# Side-chain changes in a nanobody against a UPF0033 domain protein

The target was a UPF0033 domain-containing protein from Microbulbifer.

Target sequence: MTNSSGPATADIPAAGLRADVTVDARRLPCPQPLLLMRRALRQQAAGTVVEVLATDSGSWRDFHSFAQLSGTQLLRAEQRQDHYCYWLRASE

Starting nanobody, numbered sequentially along the chain: QLQLVESGGGLVQAGGSMRLSCAASRNVINYDIGWHRQAPGKQRELVAKITATSIDYADSVKGRFTISRDNTKNTVYLQMNSLKVEDTAVYYCAAYNKPILITYWGQGTQVTVSS

Modelled complex:
């Protein structure tokens, strides 16, 4: 395991974010990616960047809705060829 | 919560040697531990990995790099010999907690190999 993110396919490609912690939730059905992300975030000091990898397309709505409702900072979300990648910052 | 801190990086001439250390904030005997590196403009790549049952190296470093661990000090080492300019990168320590699918990353230490 090790592959870094490539640039997004948007008009202004984003560089991959450096993550302090990676949660690999690929091949897990929703809501497992969200639940694993929440567990990981609770264990981190404020400011920690958590990267989450997921394949279930429902994760897109789950992560965006969670960030909006909880106030958790979703730094970036990317749809790659075969998975989704989300970066979140742990809050106090 | 597991924190990893790398140290030992710096400037070294080609052909030289360097040892990197990765200090963990708690016992990591049950983790797989790896060293990764990322050169400017390139993807991060696995260099060496130590598990309970195996040690694996990238082909580009076999015979030159050695990973080891000292569980009494919660520290993992990367001995790098016969260094080449292409080994220049930021080196990151990683600890894999496979049951919960979490990888913890250190902040990295710069290794620069001059010709």
């Amino acid at each position: 395991m090790t592959n870094s993110s490539g640039p997004a396919t948007a008009d202004i490609p984003a560089a991959g974010l450096r993550a302090d912690v990676t949660v690999d939730a690929r091949r897990l059905p929703c809501p497992q990616p969200l639940l694993l992300m929440r567990r990981a975030l609770r264990q981190q000091a404020a400011g920690t960047v958590v990267e989450v990898l997921a394949t279930d397309s429902g994760s897109w709505r789950d992560f965006h809705s969670f960030a909006q409702l909880s106030g958790t900072q979703l730094l970036r979300a990317e749809q790659r060829q075969d998975h989704y990648c989300y970066w979140l910052r742990a809050s106090e | 919560q597991l924190q990893l801190v790398e140290s030992g990086g710096g400037l070294v001439q080609a052909g030289g040697s360097m040892r990197l250390s990765c200090a963990a904030s708690r016992n990591v005997i049950n983790y797989d531990i790896g060293w990764h590196r990322q050169a400017p403009g390139k993807q991060r790549e696995l260099v060496a990995k130590i598990t309970a049952t195996s040690i694996d190296y990238a082909d580009s470093v076999k015979g030159r790099f050695t990973i080891s661990r000292d569980n009494t000090k919660n520290t993992v080492y990367l001995q790098m010999n016969s260094l080449k300019v292409e080994d220049t990168a930021v080196y990151y320590c990683a600890a894999y907690n496979k049951p919960i699918l979490i990888t913890y990353w250190g902040q990295g230490t710069q290794v620069t190999v001059s010709s």

All structures and binding effects described here were predicted by computation, and none was measured.

## CDR3 and the target's strand

The first candidate carried Y96→I and I102→Y, both in CDR3, and underperformed the starting design in predicted binding. Binder I102 had rested against target A40, while binder Y96 had no stable contact. The changed binder could not be placed reliably on the target, so neither change could be singled out. The starting design remained the running best.

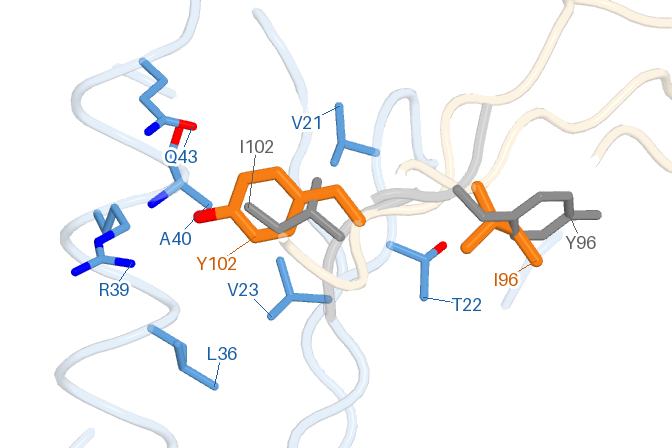
Y96→I and I102→Y with target V21, V23 and A40, showing old side chains in gray, new ones in orange and target residues in blue. Here and below, any dashes link polar atoms that lie close in one sampled model; the text counts only contacts that most of the models share.

The predicted outcome of T103→Y in CDR3 was a large improvement, and this candidate became the running best. The threonine had formed a backbone hydrogen bond with T22, in a strand of the target. Tyrosine kept that bond and also packed against T22, suggesting that its broad ring covered surface that the small threonine could not.

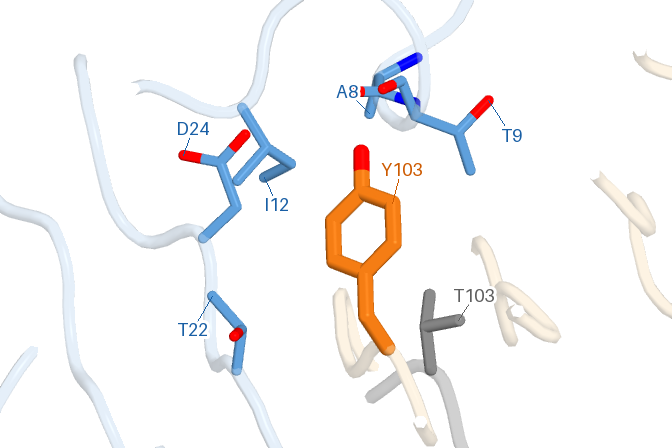
T103→Y with target T9, I12 and T22.

Y103→I was a predicted loss for binding. Isoleucine preserved both the bond and the packing with target T22. Nearby, binder L101 gained packing against target D24, while binder I102 left target A40. Contact with T22 alone was apparently not enough, and a branched aliphatic chain may have fitted less well than a flat ring.

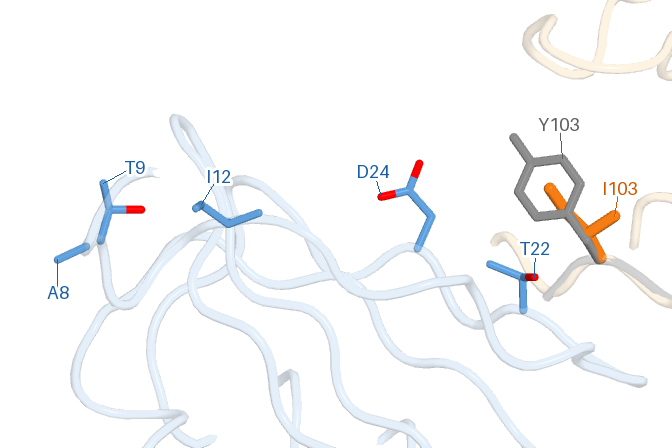
Y103→I with target I12, T22 and D24.

Together, K49→F in CDR2 and I102→Y in CDR3 made the binder far inferior to the running best in modelled binding. Binder K49 had lacked a steady partner and I102 had lain against target A40, but the candidate gave no dependable bound structure. Both candidates with Y102 shared this problem, hinting that the ring was too bulky there, although it was never tested alone.

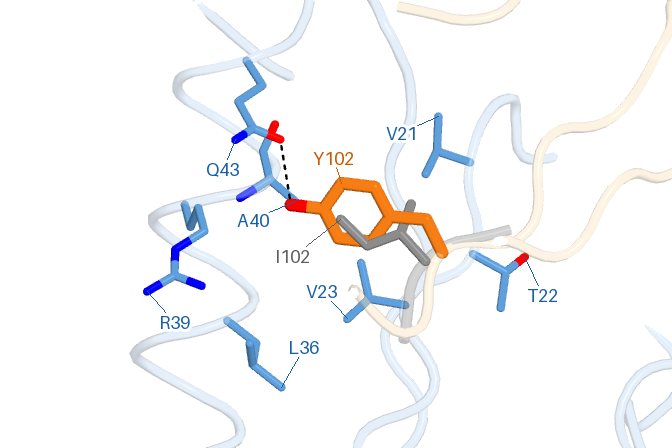
I102→Y with target V21, V23 and A40.

## CDR1 at the margin of the interface

The candidate carrying D32→F in CDR1 fell short of the running best in predicted binding. Neither side chain held a lasting contact with the target. Elsewhere, binder K49 gained a hydrogen bond to the backbone of target A8 and binder W105 met target I12, while binder I102 lost target A40. These indirect effects did not clearly explain the result.

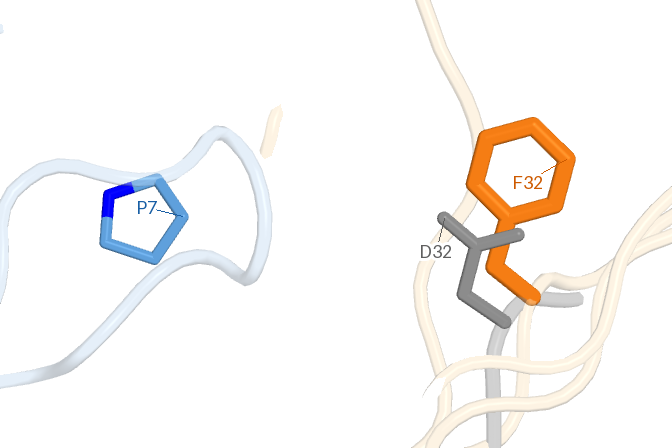
D32→F with target P7.

## CDR3 and the target's helix

The computed outcome of L101→W in CDR3 was a large loss. Tryptophan retained the leucine's backbone hydrogen bond with target D24 and reached L36 in the target's helix, but binder W105 stopped packing against target D20. Accommodating the large indole may have disturbed the fit farther along the strand.

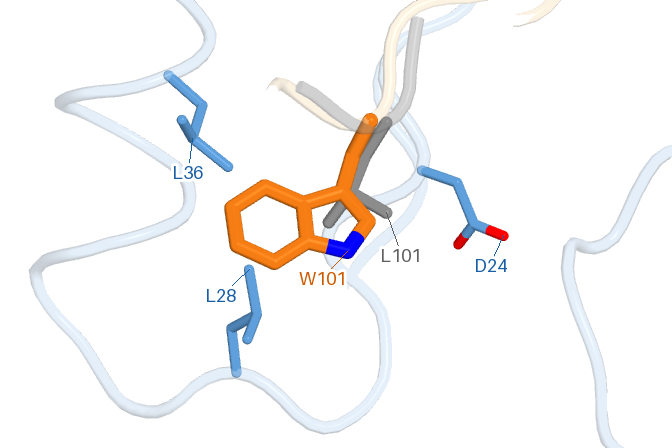
L101→W with target D24, L28 and L36.

L101→V was a loss for modelled binding. Valine also kept the bond with target D24 and touched target L36, but the binder shifted. Binder Q43 met target P13 and binder Y104 hydrogen-bonded to target Q43, while binder I102 came away from target A40. With both a larger and a smaller residue faring worse, leucine's size and shape seemed to suit the site.

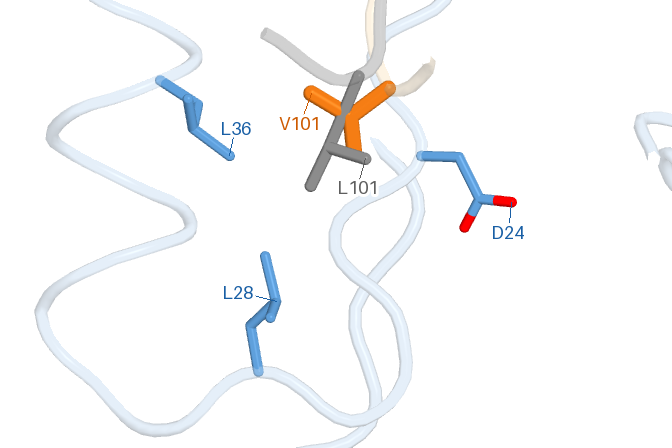
L101→V with target D24, L28 and L36.

In terms of predicted binding, I100→F in CDR3 made the binder superior to the running best, and it was carried forward with Y103. Isoleucine had only grazed target L36 and R39. Phenylalanine packed against R39 as the binder repositioned. An aromatic ring can lie along arginine's aliphatic stem or attract its charged end, and either could account for the gain.

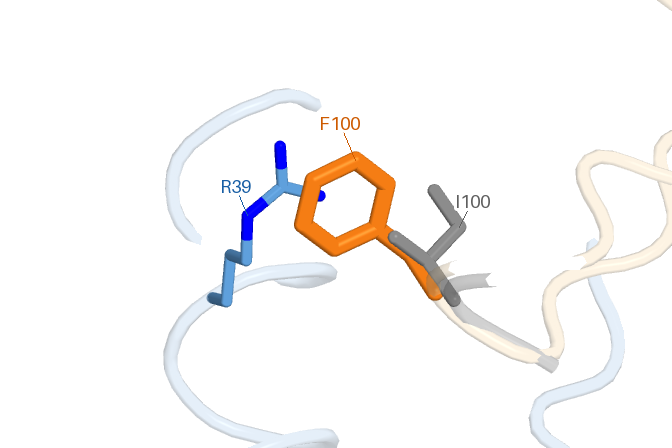
I100→F with target R39.

## CDR2, CDR3 and the framework along the target's N-terminal region and strand

The candidate carrying A58→Y in CDR2 and I102→L in CDR3 outperformed the running best in predicted binding and replaced it. Binder position 102 exchanged target A40 for V21 and V23, hydrophobic strand residues well suited to leucine. Binder Y58 brushed target M1, whereas alanine had made no steady contact.

The binder also moved, and W105 lost its packing against target D20. Its framework residue R44 left the similarly charged target R18, hydrogen-bonded to the backbone at target I12 and P13, and formed a salt bridge with target E51. Trading repulsion for attraction plausibly helped, but this comparison could not divide the credit between the changes.

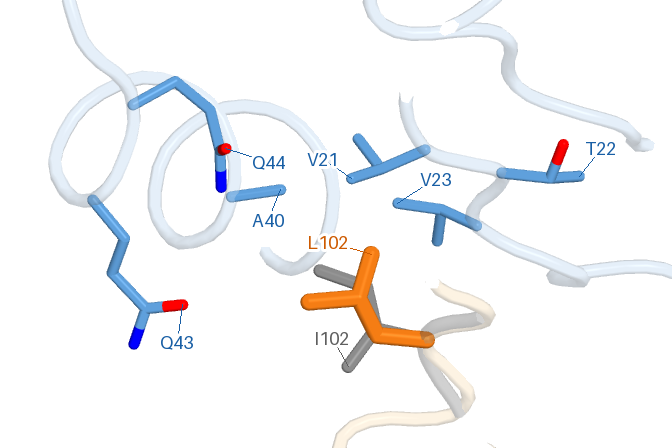
I102→L with target V21, V23 and A40.

The expected outcome of Y103→F was essentially no change in binding, and the running best kept its tyrosine. Both rings packed against target I12, and the backbone bond with target T22 persisted. Binder L46 added a contact with target A10. The hydroxyl group therefore appeared dispensable.

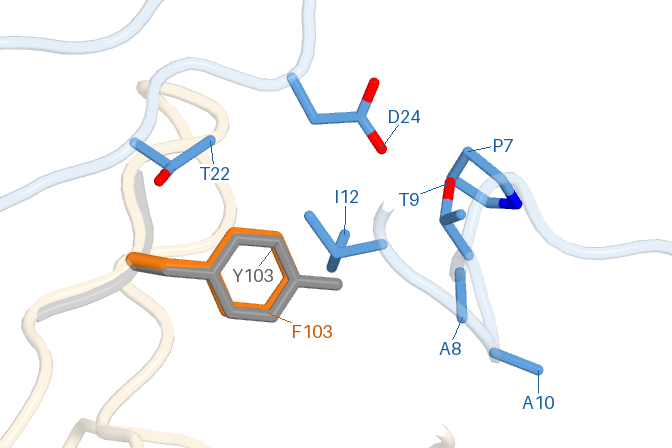
Y103→F with target A10, I12 and T22.

Y58→I was a computed loss for binding. The light contact with target M1 disappeared, binder Q43 left target P13, and binder R44 lost its hydrogen bonds to target I12 and P13. New packing of binder L102 against target A40, and of binder Y103 against target P7, evidently did not compensate.

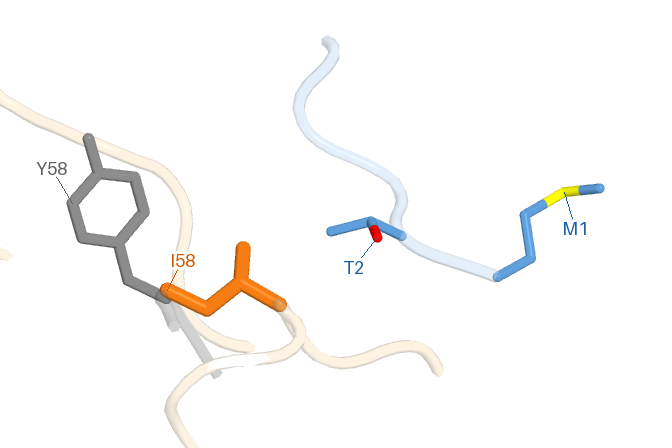
Y58→I with target M1 and T2.

The CDR3 changes Y96→I and K98→L left the binder far inferior to the running best in predicted binding. Both original residues had skimmed target A8. Afterwards, binder I96 had no stable partner and L98 only just reached target P7. Binder Q1 gained a hydrogen bond to target Q44 and binder L101 packed against target D24, but binder R44 lost its packing with target I12, its bond to P13 and its salt bridge with E51. That disruption may explain the loss, which could not be assigned to either change alone.

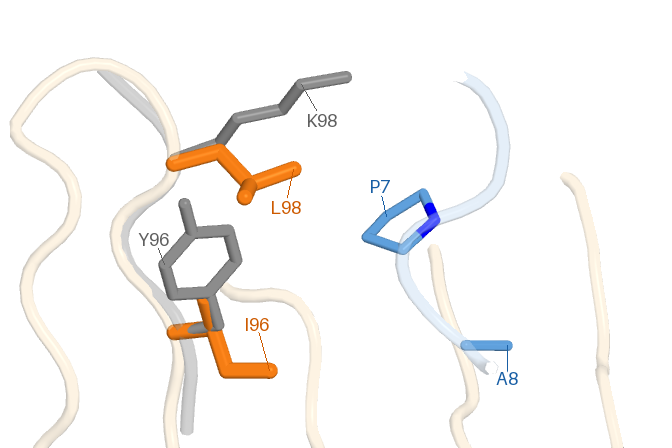
Y96→I and K98→L with target P7 and A8.

The candidate with Y103→L greatly underperformed the running best in modelled binding. Leucine held the backbone bond with target T22 but packed against target T9 and T22 in place of I12. Binder R44 lost contacts with target I12, P13 and E51, although binder L102 gained target A40 and binder W105 regained packing against target D20. The ring may have helped hold the target's I12 loop where the framework could engage it.

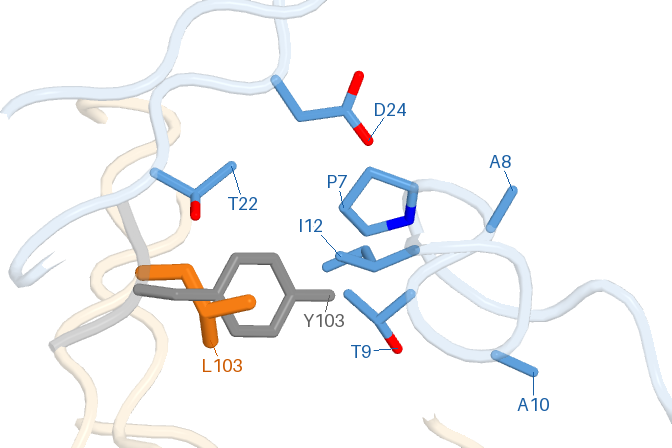
Y103→L with target T9, I12 and T22.

The predicted outcome of Y103→I, made this time on the newer running best, was a large loss. Isoleucine kept the backbone bond but packed against target T22 instead of I12, and the binder shifted. Binder W105 recovered its packing with target D20, while binder Q43 lost target P13 and binder R44 lost target I12. Since phenylalanine had been tolerated, the position seemed to need a ring as well as hydrophobicity.

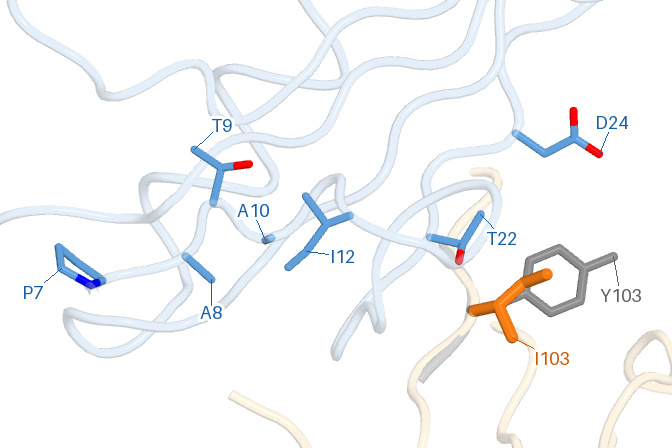
Y103→I with target T9, I12 and T22.

The reversion Y58→A was a loss for predicted binding. Alanine gave up the glancing contact with target M1, and binder R44 lost interactions with target I12, P13 and E51. Because binder L102 stayed in place, this candidate isolated a contribution from Y58, though how so marginal a contact influenced R44 was unclear.

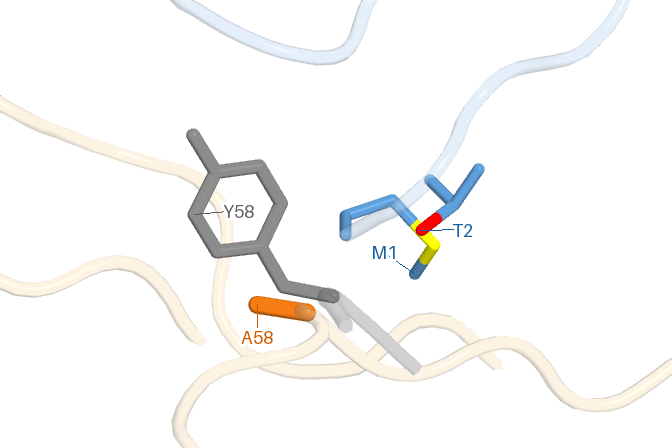
Y58→A with target M1 and T2.

In computed binding, K98→F made the binder far inferior to the running best. Lysine had lightly touched target A8, whereas phenylalanine found no steady partner. The binder settled differently, losing the packing of its Q43 against target P13 and the hydrogen bonds from its R44 to target I12 and P13. A flexible, charged side chain may suit this peripheral site better than a hydrophobic one.

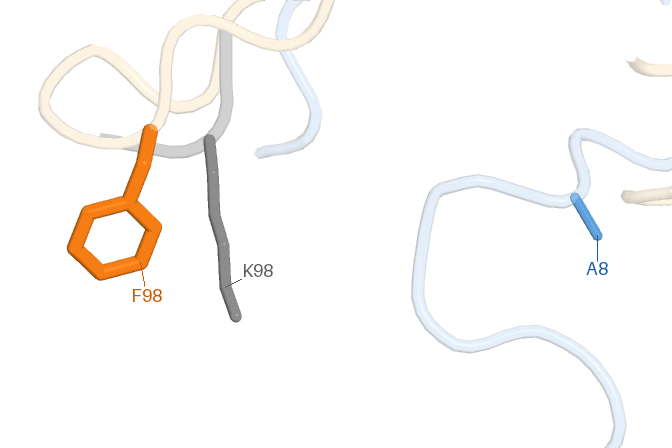
K98→F with target A8.

The candidate bearing Y58→W trailed the running best in predicted binding. Tryptophan did not maintain the faint contact with target M1, and binder R44 again came away from target I12 and P13. Aromatic character alone thus seemed insufficient here, and tyrosine's particular size or its hydroxyl may have mattered.

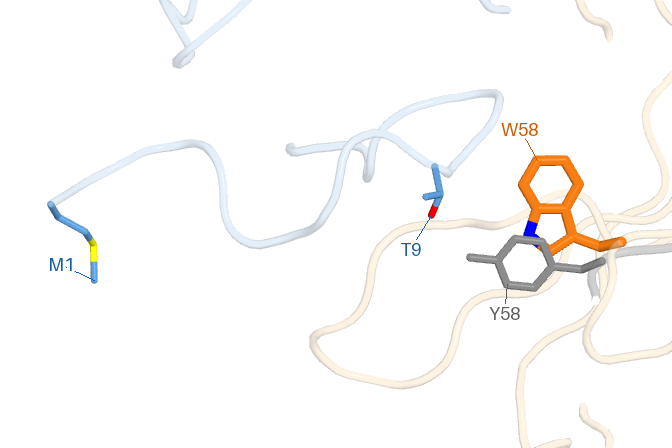
Y58→W with target M1 and T9.

The modelled outcome of L101→V on this running best was a large loss. Valine packed against target D24 but no longer formed the backbone hydrogen bond with it. Binder E45 also lost its packing against target D11, as did binder W105 against target T22. The shorter side chain, branched close to the backbone, may have distorted the pairing of CDR3 with the target's strand.

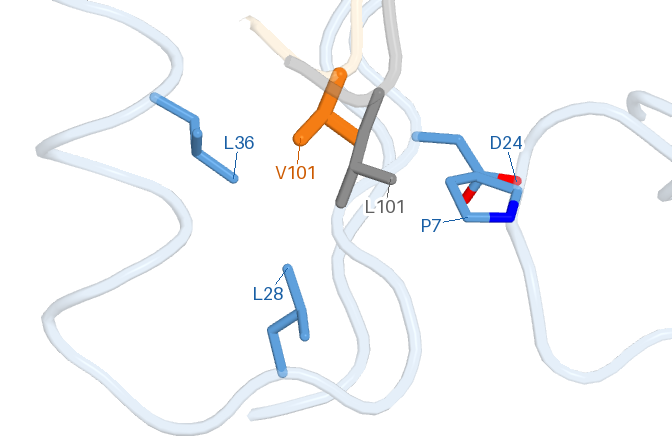
L101→V with target P7, D24, L28 and L36.

Y96→T was a large predicted loss for binding. Threonine lacked the tyrosine's slight contact with target A8. Binder R44 lost interactions with target I12, P13 and E51, while binder W105 regained packing against target D20. The tyrosine may have supported the shape of CDR3, since its direct contact seemed too small to explain the effect.

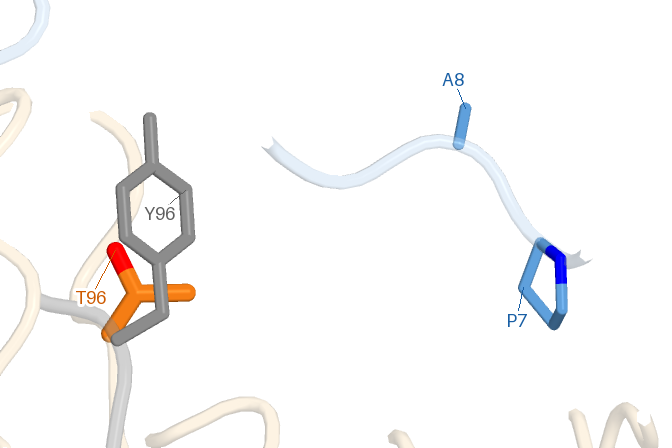
Y96→T with target P7 and A8.

## The interface as a whole

The best design overall carried A58→Y, I100→F, I102→L and T103→Y. Its predicted binding was far better than that of the starting design, and its interface was modelled with confidence.

Final sequence: QLQLVESGGGLVQAGGSMRLSCAASRNVINYDIGWHRQAPGKQRELVAKITATSIDYYDSVKGRFTISRDNTKNTVYLQMNSLKVEDTAVYYCAAYNKPFLLYYWGQGTQVTVSS

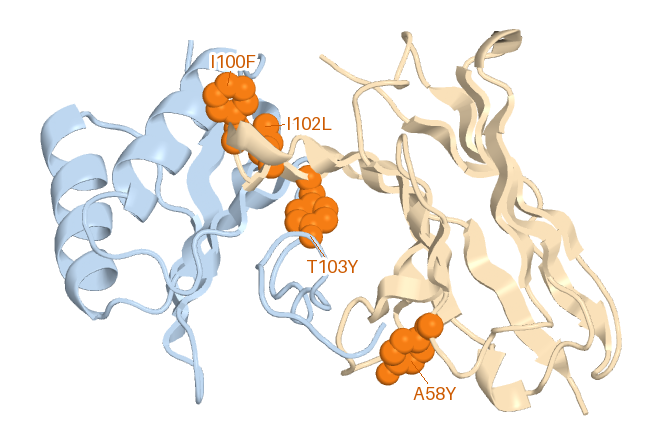
The final complex, with the target in pale blue, the binder in pale orange and the side chains that differ from the start as orange spheres.

The predictions favored a binder that paired its backbone with the target's strand and flanking residues, joining binder L101, Y103 and W105 to target D24, T22 and D20, respectively. Along this stretch, they preferred phenylalanine at 100 against target R39, leucine at 101, and tyrosine or phenylalanine at 103 against target I12. Leucine at 102 fitted target V21 and V23, though its benefit was never isolated. Binder Y104 and W105 added aromatic packing against target V21.

They also favored a second contact surface, where binder framework residues Q43 to L46, along with K49 of CDR2, met the target's N-terminal loop, and the positive binder R44 paired with target E51. R44 itself was never varied, but most of the later losses coincided with disruption of its contacts. Binder Y58, Y96 and K98 were preferred to every replacement tried, despite hardly touching the target.

On these predictions, the choices to avoid were threonine or an aliphatic residue at 103, tryptophan or valine at 101, phenylalanine at 32 or 98, and removal of the tyrosine at 58 or 96. Tyrosine at 102 was also suspect, although it was seen only alongside other changes.